Editing a minibinder against DedD

The binder covers a patch of the bacterial cell division protein DedD made mostly of loops, with a helix along one edge. This surface mixes hydrophobic side chains with histidines, arginines and lysines.

Target sequence: MAEEKIIRPNWDEYFLGLIEPIGKRATCGRGRSGAVIVSPHRTILATGYVGAPPGQPHCDEVGHMMRTVIDEAGNQSQHCVRTLHAEENAILQCAKDGIKIEGATLYCKMVPCYNCAMRIVRVGVKKVVAQKRYHADGLSVKLFNDANVELIIIENTTEEYKNQ

Starting minibinder, 76 residues: GEDLEEFRPYFESEESFELFLIFQHLQEGPDDEAILRRLASRGSRAARALAEYAEEFDDYGFDPDELRALAELALQ

Modelled complex:
């Protein structure tokens, strides 16, 4: 059989290629995303996927849960007990294991949501590589720019935002 | 809520900003009544944007079919 030429991916392609298999571990049937945190020396510091905290039922088993929650002021509200995002799970794994994130690169599928972006900046990530943008990501993009965190987006889908 | 309107200039369109507001609300603990109130208060643009781009919420654990149904209800 003739051998096909093997094309070696660059480092960003390599680490982005891990997102899908990692995401297959997600415990929610929606949005099976993964994340990878990589040191400046290209070692994997942590991986994360969308998932409930340890010891909780998986979304695949029980669906999305709506609970009535009474806050400290006595007010009642309905809360969906949601899984943690892949980015947050990866960061929390580093925190749990005592692994320094400062200077690292974070790889993810979608531009991190604003809440995750704040945490990414706070822990000292220097570069974020995402496959895609989405319409609601504008404040995250601003935050990364203001904090001098390099944001690289592989698939430029922002043309769908433009009103033509 | 707290004045998220100051962030409007950082979005490329009114639709993108409305999607951001919905997304932030959903992450605080989604509640159909609260979403419907938000869509009703923001006019048909927010509901149309949600219906058109609901698939973008999937990767964050929100069912696009349910979101589209809420958007359709708000447009009635």
């Amino acid at each position: 059989m003739a051998e096909e030429k093997i094309i070696r991916p660059n480092w960003d392609e390599y680490f982005l290629g891990l997102i899908e298999p990692i995401g297959k571990r997600a415990t929610c049937g929606r949005g099976r995303s993964g994340a990878v945190i990589v040191s400046p020396h290209r070692t994997i510091l942590a991986t994360g996927y969308v998932g409930a905290p340890p010891g909780q039922p998986h979304c695949d088993e029980v669906g999305h849960m709506m609970r009535t929650v009474i806050d400290e002021a006595g007010n009642q509200s309905q809360h969906c007990v949601r899984t943690l995002h892949a980015e947050e799970n990866a960061i929390l794994q580093c925190a749990k294991d005592g692994i320094k994130i400062e200077g690292a690169t974070l790889y993810c599928k979608m531009v991190p949501c604003y809440n995750c972006a704040m945490r990414i900046v706070r822990v000292g990530v220097k570069k974020v590589v995402a496959q895609k943008r989405y319409h609601a990501d504008g404040l995250s993009v601003k935050l990364f720019n203001d904090a001098n965190v390099e944001l690289i987006i592989i698939e430029n889908t922002t043309e769908e935002y433009k009103n033509q | 809520g707290e004045d998220l309107e100051e962030f409007r200039p950082y979005f490329e369109s009114e639709e993108s900003f409305e999607l951001f507001l919905i997304f932030q609300h959903l992450q605080e603990g989604p509640d159909d009544e609260a979403i419907l109130r938000r869509l009703a208060s923001r006019g048909s643009r927010a509901a149309r944007a949600l219906a058109e781009y609901a698939e973008e919420f999937d990767d964050y654990g929100f069912d696009p079919d349910e979101l589209r149904a809420l958007a359709e209800l708000a447009l009635q």

All structures and binding outcomes here come from computation, not from experiment. Each mutant is built on, and compared with, the best design so far, called the reference. Edited residues always belong to the binder.

1. Problem: What does Tyr60Phe do in the binder loop after helix 4? Solution: Predicted binding is improved, and the mutant becomes the reference. Tyr60 lies against the target's His85, Met110 and Tyr134, hydrogen bonding to Tyr134 and the Val111 backbone. Phenylalanine gives up both bonds but keeps the packing. The ring seems to be what counts, and the hydroxyl's bonds may not repay the cost of taking it out of water.

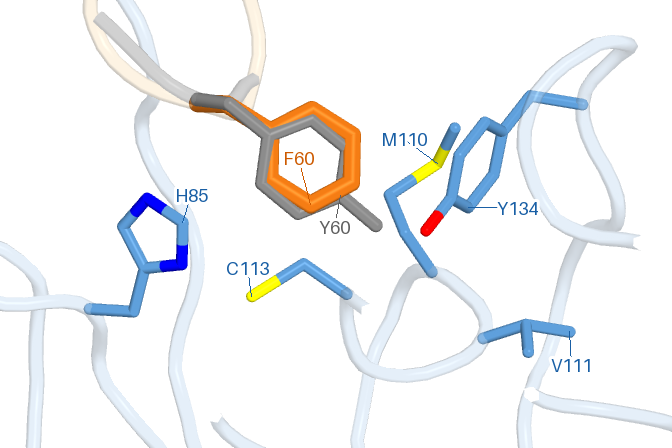
Tyr60Phe beside target His85, Met110, Val111 and Tyr134, with the old side chain gray, the new one orange and target residues blue. These views use one predicted model apiece and draw its polar contacts as dashes; some don't hold up in repeat predictions, and the text doesn't count them.

2. Problem: How do Phe23Thr, Asp31Glu and Phe60Ser fare together? Solution: Predicted binding is greatly reduced, and the binder cannot be placed reliably. In the reference, Phe23 on helix 2 meets the target's Cys113, Tyr134 and Ala136, while loop residue Asp31 grazes target Ser77 and Gln78. Serine is too small to replace the Phe60 ring, a plausible cause, though the three edits cannot be separated.

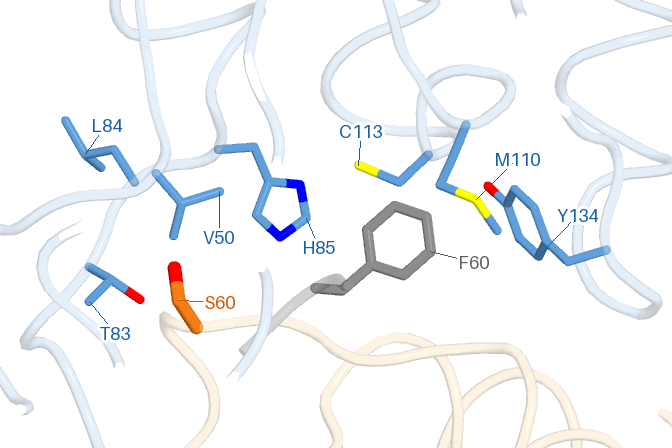
Phe60Ser, laid onto the reference pose, near target His85, Met110, Cys113 and Tyr134.

3. Problem: What follows from Phe23Gln alone? Solution: Predicted binding is improved, so this is the new reference. Of phenylalanine's three target partners, glutamine keeps only Ala136. Binder Gln27 gains a hydrogen bond to target Asn115, while salt bridges from binder Glu12 and Asp58 to target Arg133 and Arg30 disappear. These contacts do not readily explain the gain, but position 23 evidently needs no aromatic ring.

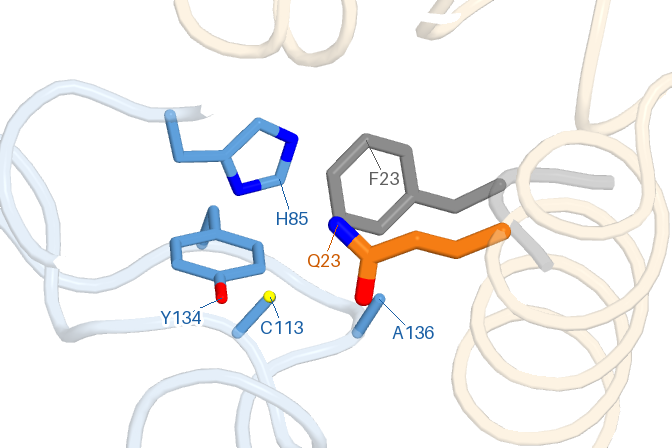
Phe23Gln with target His85, Cys113, Tyr134 and Ala136.

4. Problem: Does the longer acid of Asp59Glu make a difference? Solution: Predicted binding is essentially unchanged, and Asp59 stays. Either loop residue lies against the target's Lys109 and Met110, forms a salt bridge with Lys109 and hydrogen bonds to Ser33. Glutamate loses only a backbone hydrogen bond to Ser33, so the shared negative charge probably matters more than length.

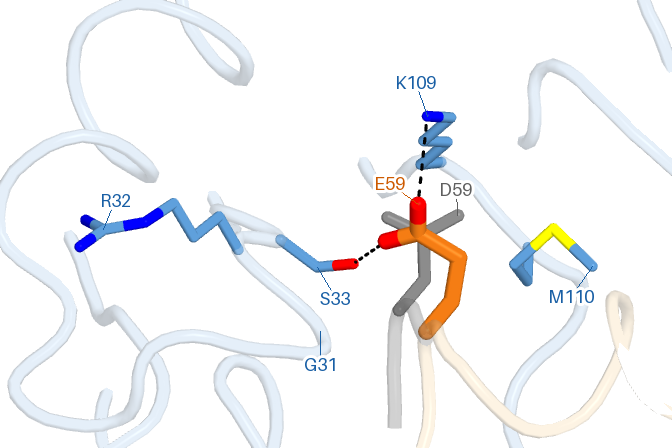
Asp59Glu beside target Ser33, Lys109 and Met110.

5. Problem: What happens with Gly61Ile, in the same loop? Solution: Predicted binding is sharply reduced, with no dependable bound structure. Gly61 only brushes the target's Arg30 and Gly31. A branched side chain may find no room there, or may forbid a backbone turn that glycine allows.

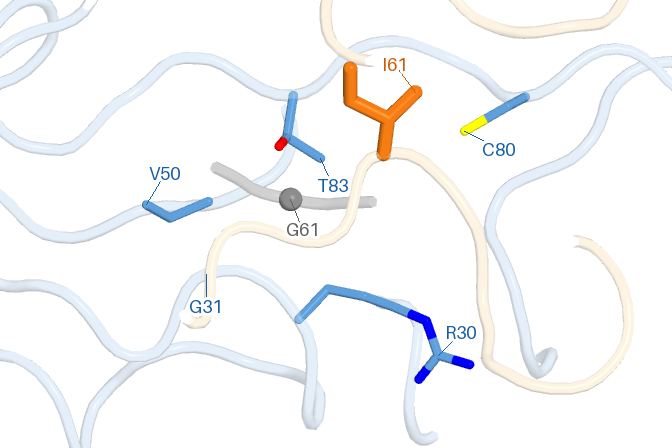
Gly61Ile, set on the reference pose, near target Arg30, Gly31 and Thr83.

6. Problem: What is the joint effect of Leu4Tyr, Ser16Ala and Gln27Glu? Solution: Predicted binding is improved, and all three edits are carried forward. Near the N terminus, Tyr4 reaches target Leu139, where leucine had no lasting contact. On helix 2, Ala16 touches target His135 as serine did, while Glu27 loses the hydrogen bond to target Asn115 and lightly meets Arg82 and His85. Target Arg82 also gains a backbone hydrogen bond with binder Leu26 and packing from binder Phe62. Added hydrophobic cover, alanine's liking for helices and an acid near arginine could each help, but none is isolated.

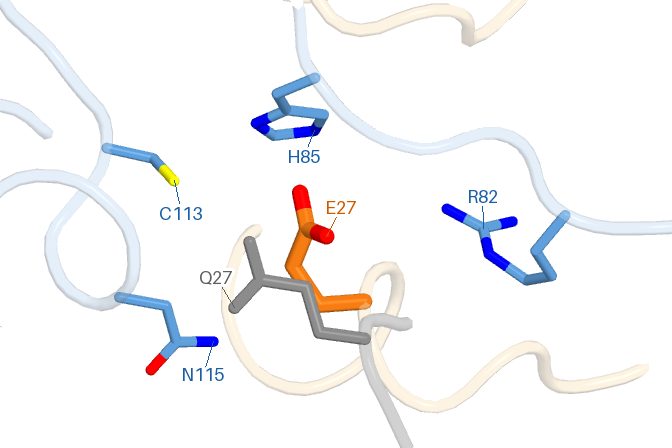
Gln27Glu among target Arg82, His85, Cys113 and Asn115.

7. Problem: How does Phe11Ser fare in the loop between helices 1 and 2? Solution: Predicted binding is greatly reduced, and no trustworthy complex emerges. Phe11 covers the target's Ala136, Gly138 and Leu139. Such a nonpolar patch suits a broad ring, and a small polar serine would likely leave it bare.

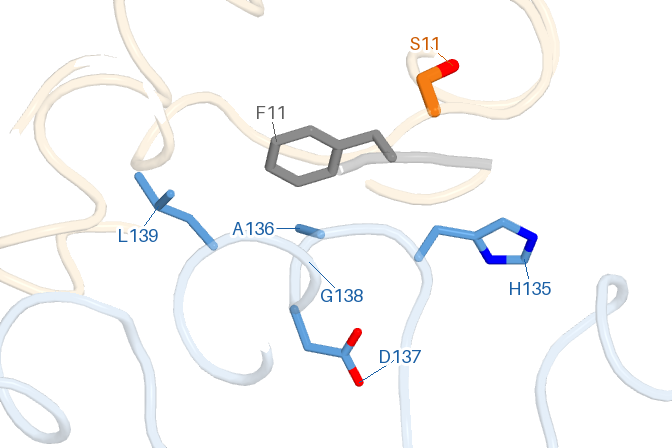
Phe11Ser, overlaid on the reference pose, by target Ala136, Gly138 and Leu139.

8. Problem: What does Asp59Glu do in the present reference? Solution: Again predicted binding is about the same, and the edit is not kept. Glutamate retains the contacts with target Ser33, Lys109 and Met110 and adds a hydrogen bond to Ser33. Binder Tyr4 lets go of target Leu139, and binder Leu26 and Phe62 of target Arg82, which suggests those contacts are not essential.

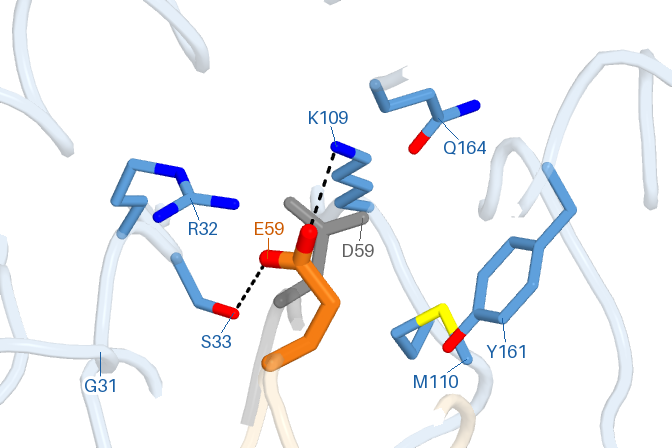
Asp59Glu with target Ser33, Lys109, Met110 and their neighbours.

9. Problem: What comes of Glu66His on helix 5? Solution: Predicted binding is strongly reduced. Neither side chain holds a lasting contact with the target, yet the binder moves, losing its Tyr4 contact with target Leu139 and the backbone hydrogen bonds of Leu26 and Asp59 to target Arg82 and Ser33. Local contacts offer no explanation, though the lost negative charge may matter near target Arg30.

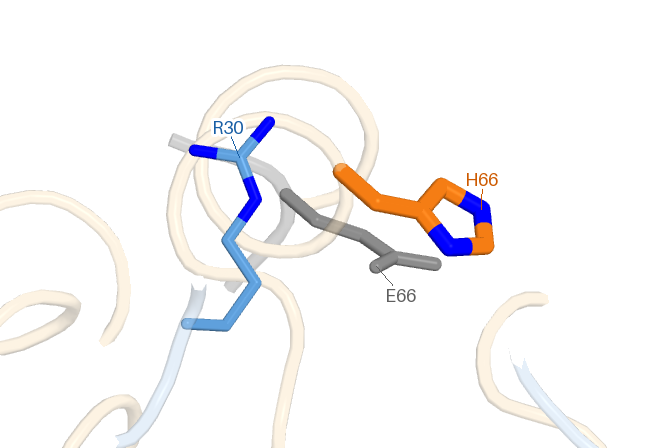
Glu66His and target Arg30.

10. Problem: How do Phe11Glu, Glu12Leu and Phe60Trp act in combination? Solution: Predicted binding is reduced by a wide margin, leaving the binder's position uncertain. Glu11 would bring a charge to the nonpolar patch at target Leu139. Trp60 may be too large for the space Phe60 fills among target His85, Met110, Cys113 and Tyr134. Loop residue Glu12 has no stable target partner to lose. The blame cannot be divided.

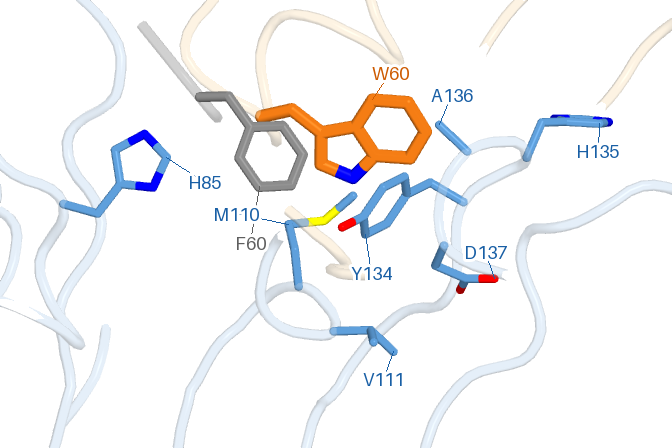
Phe60Trp, placed on the reference pose, near target His85, Met110 and Tyr134.

11. Problem: What results from Asp31His, Tyr53Gln and Phe62Tyr? Solution: Predicted binding is much reduced. His31 loses aspartate's contact with target Ser77, while Gln53 on helix 4 still touches target His135. Loop residue Tyr62 leaves target Arg82 and merely skims Arg30. The binder settles differently, and its Leu26 no longer bonds to target Arg82. A looser hold along this edge is possible, but no one edit can be singled out.

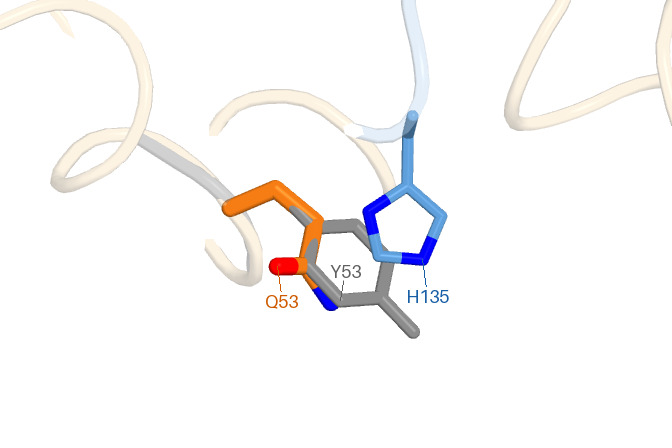
Tyr53Gln beside target His135, with the old binder laid onto the new pose.

12. Problem: What is the effect of Glu6Pro in helix 1? Solution: Predicted binding is severely reduced, and no convincing pose is found. Glu6 has no regular target contact, but its binder neighbours Phe7 and Tyr10 lie against the target's Leu139 and Lys142. Proline lacks a backbone amide hydrogen and may distort the helix that presents them.

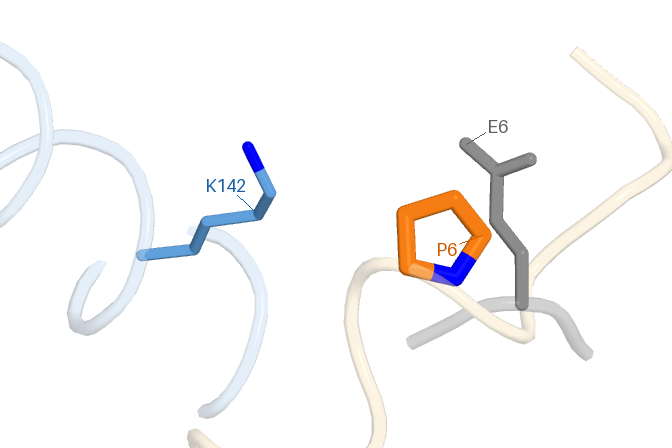
Glu6Pro and target Lys142.

13. Problem: How does the design respond to Gln24Arg on helix 2? Solution: Predicted binding is greatly reduced, without a credible docked structure. Gln24 makes only glancing contact with target Tyr114, which explains little. Arginine's length could crowd the interface, or its positive charge could be unwelcome on a surface already carrying basic residues.

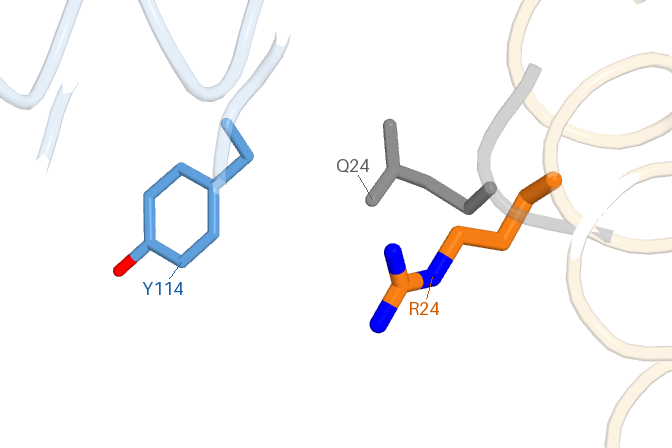
Gln24Arg next to target Tyr114.

14. Problem: What does Leu26Asn bring to the same helix? Solution: Predicted binding is steeply reduced, and the model cannot settle on a pose. Leu26 bonds to target Arg82 through the backbone, which asparagine could in principle do too. The cause may lie within the binder, since asparagine is polar and a poorer helix former than leucine.

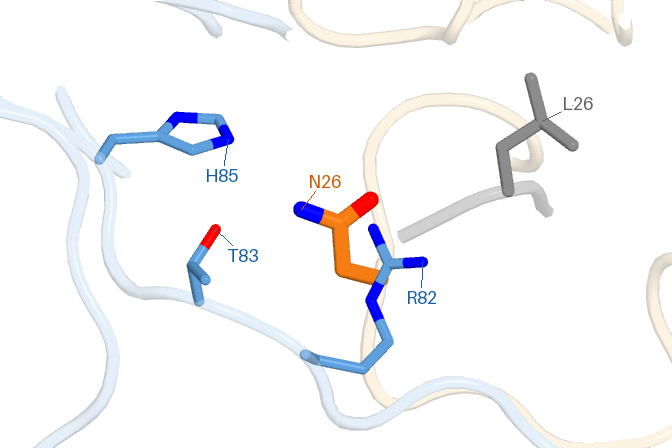
Leu26Asn, laid onto the reference pose, near target Arg82, Thr83 and His85.

15. Problem: What do Glu12Leu, Glu56Gln and Glu66Asn do together? Solution: Predicted binding is heavily reduced, with no reliable placement. Glu56 on helix 4 rests against the target's Tyr134 and His135 and hydrogen bonds to both the backbone and side chain of His135. An amide may serve less well there. Glu12 and Glu66 lack firm target partners, but removing three negative charges at once could also be responsible.

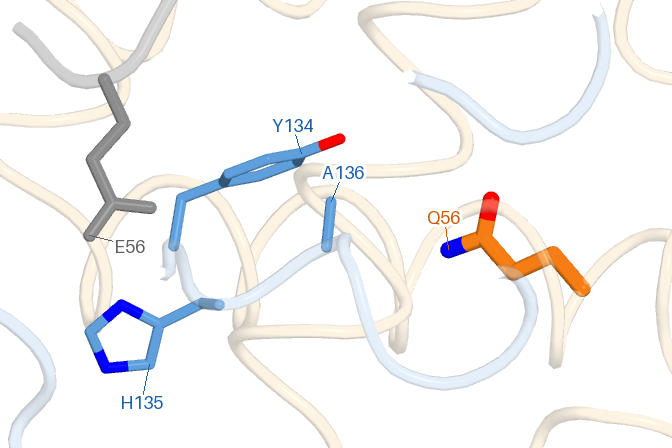
Glu56Gln, set on the reference pose, by target Tyr134, His135 and Ala136.

16. Problem: What is the outcome of Ala16Tyr, Gln24Tyr and Gly61Ser? Solution: Predicted binding is greatly reduced, and the arrangement of the complex is left in doubt. Each edit adds bulk close to the target: position 16 faces His135, position 24 faces Tyr114, and position 61 faces Arg30 and Gly31. Crowding would fit the earlier Gln24Arg and Gly61Ile results, though any of the three could be at fault.

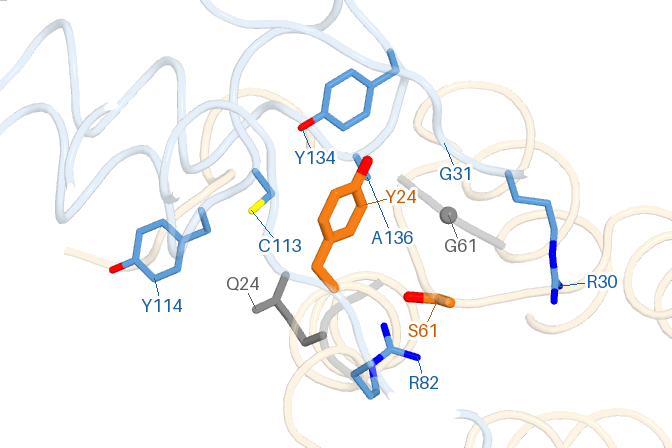
Gln24Tyr and Gly61Ser, overlaid on the reference pose, near target Arg30, Gly31 and Tyr114.

17. Problem: What happens when Phe60Tyr restores the original hydroxyl? Solution: Predicted binding is strongly reduced. Tyrosine regains its hydrogen bonds to target Tyr134 and the Val111 backbone and still meets His85, but loses Met110 and Cys113. The binder is displaced, and its Leu26 loses the bond to target Arg82. As with the first mutant, this site seems to prefer a plain ring to extra hydrogen bonds.

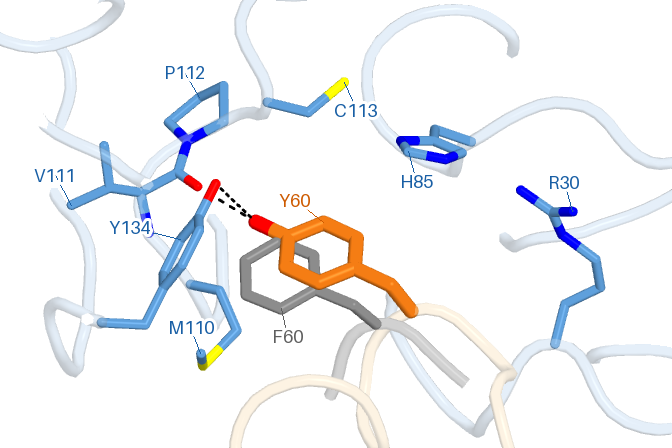
Phe60Tyr among target His85, Met110, Val111, Cys113 and Tyr134.

18. Problem: Does Glu12Asp alter anything? Solution: Predicted binding is effectively unchanged, and the reference stands. Neither acid has a persistent target contact. The binder repositions, with its Tyr10 replacing Tyr4 against target Leu139, and a backbone hydrogen bond between binder Pro30 and target Arg67 appearing as that between Leu26 and Arg82 goes. These exchanges may roughly balance.

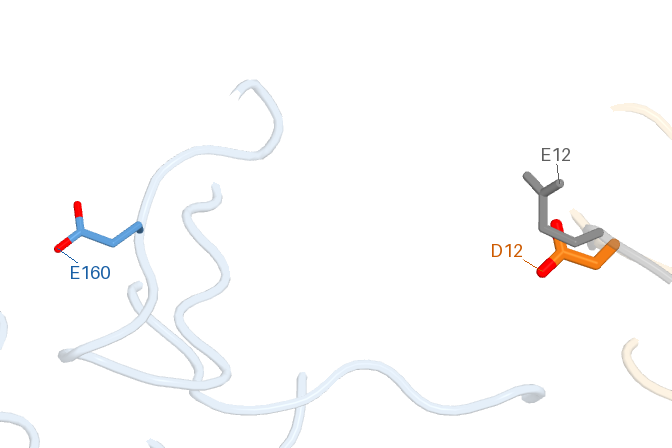
Glu12Asp and target Glu160.

The best design is mutant 6, which carries Leu4Tyr, Ser16Ala, Phe23Gln, Gln27Glu and Tyr60Phe. Its predicted binding is greatly improved over the start, and its interface is modelled with confidence.

Final sequence: GEDYEEFRPYFESEEAFELFLIQQHLEEGPDDEAILRRLASRGSRAARALAEYAEEFDDFGFDPDELRALAELALQ

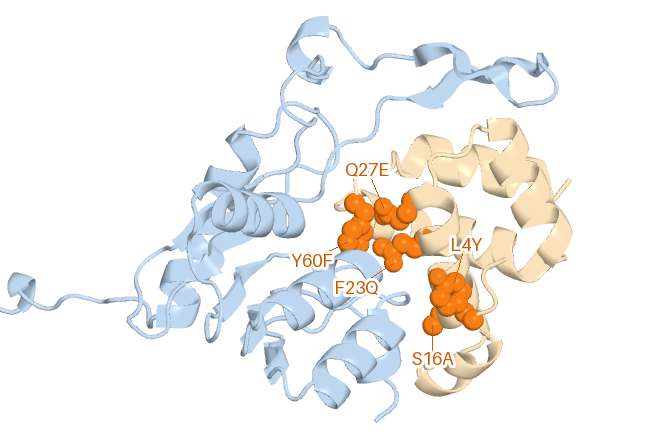
The final complex, with the target pale blue, the binder pale orange and side chains that differ from the start as orange spheres.

What does this target want from a binder? The predictions favor two hydrophobic anchors. One is phenylalanine at binder position 60, among target His85, Met110, Cys113 and Tyr134. The other is Phe11 over target Ala136, Gly138 and Leu139, flanked by the binder's Phe7, Phe20, Tyr4 and Tyr10. Between the anchors, binder Ala16, Leu19, Tyr53 and Glu56 surround target His135, with Glu56 supplying hydrogen bonds, although none of these four was edited alone. Either acid serves at position 59, opposite target Lys109, and glutamine is preferred to phenylalanine at 23.

The predictions also favor keeping Gly61, Gln24, Leu26 and Glu66, despite their slight or absent side-chain contacts with the target. They argue against tyrosine at 60, a small polar residue at 11, added bulk at 24 or 61, and proline at 6. More tentatively, they discourage removing negative charge from a binder that faces this target's arginines and lysines.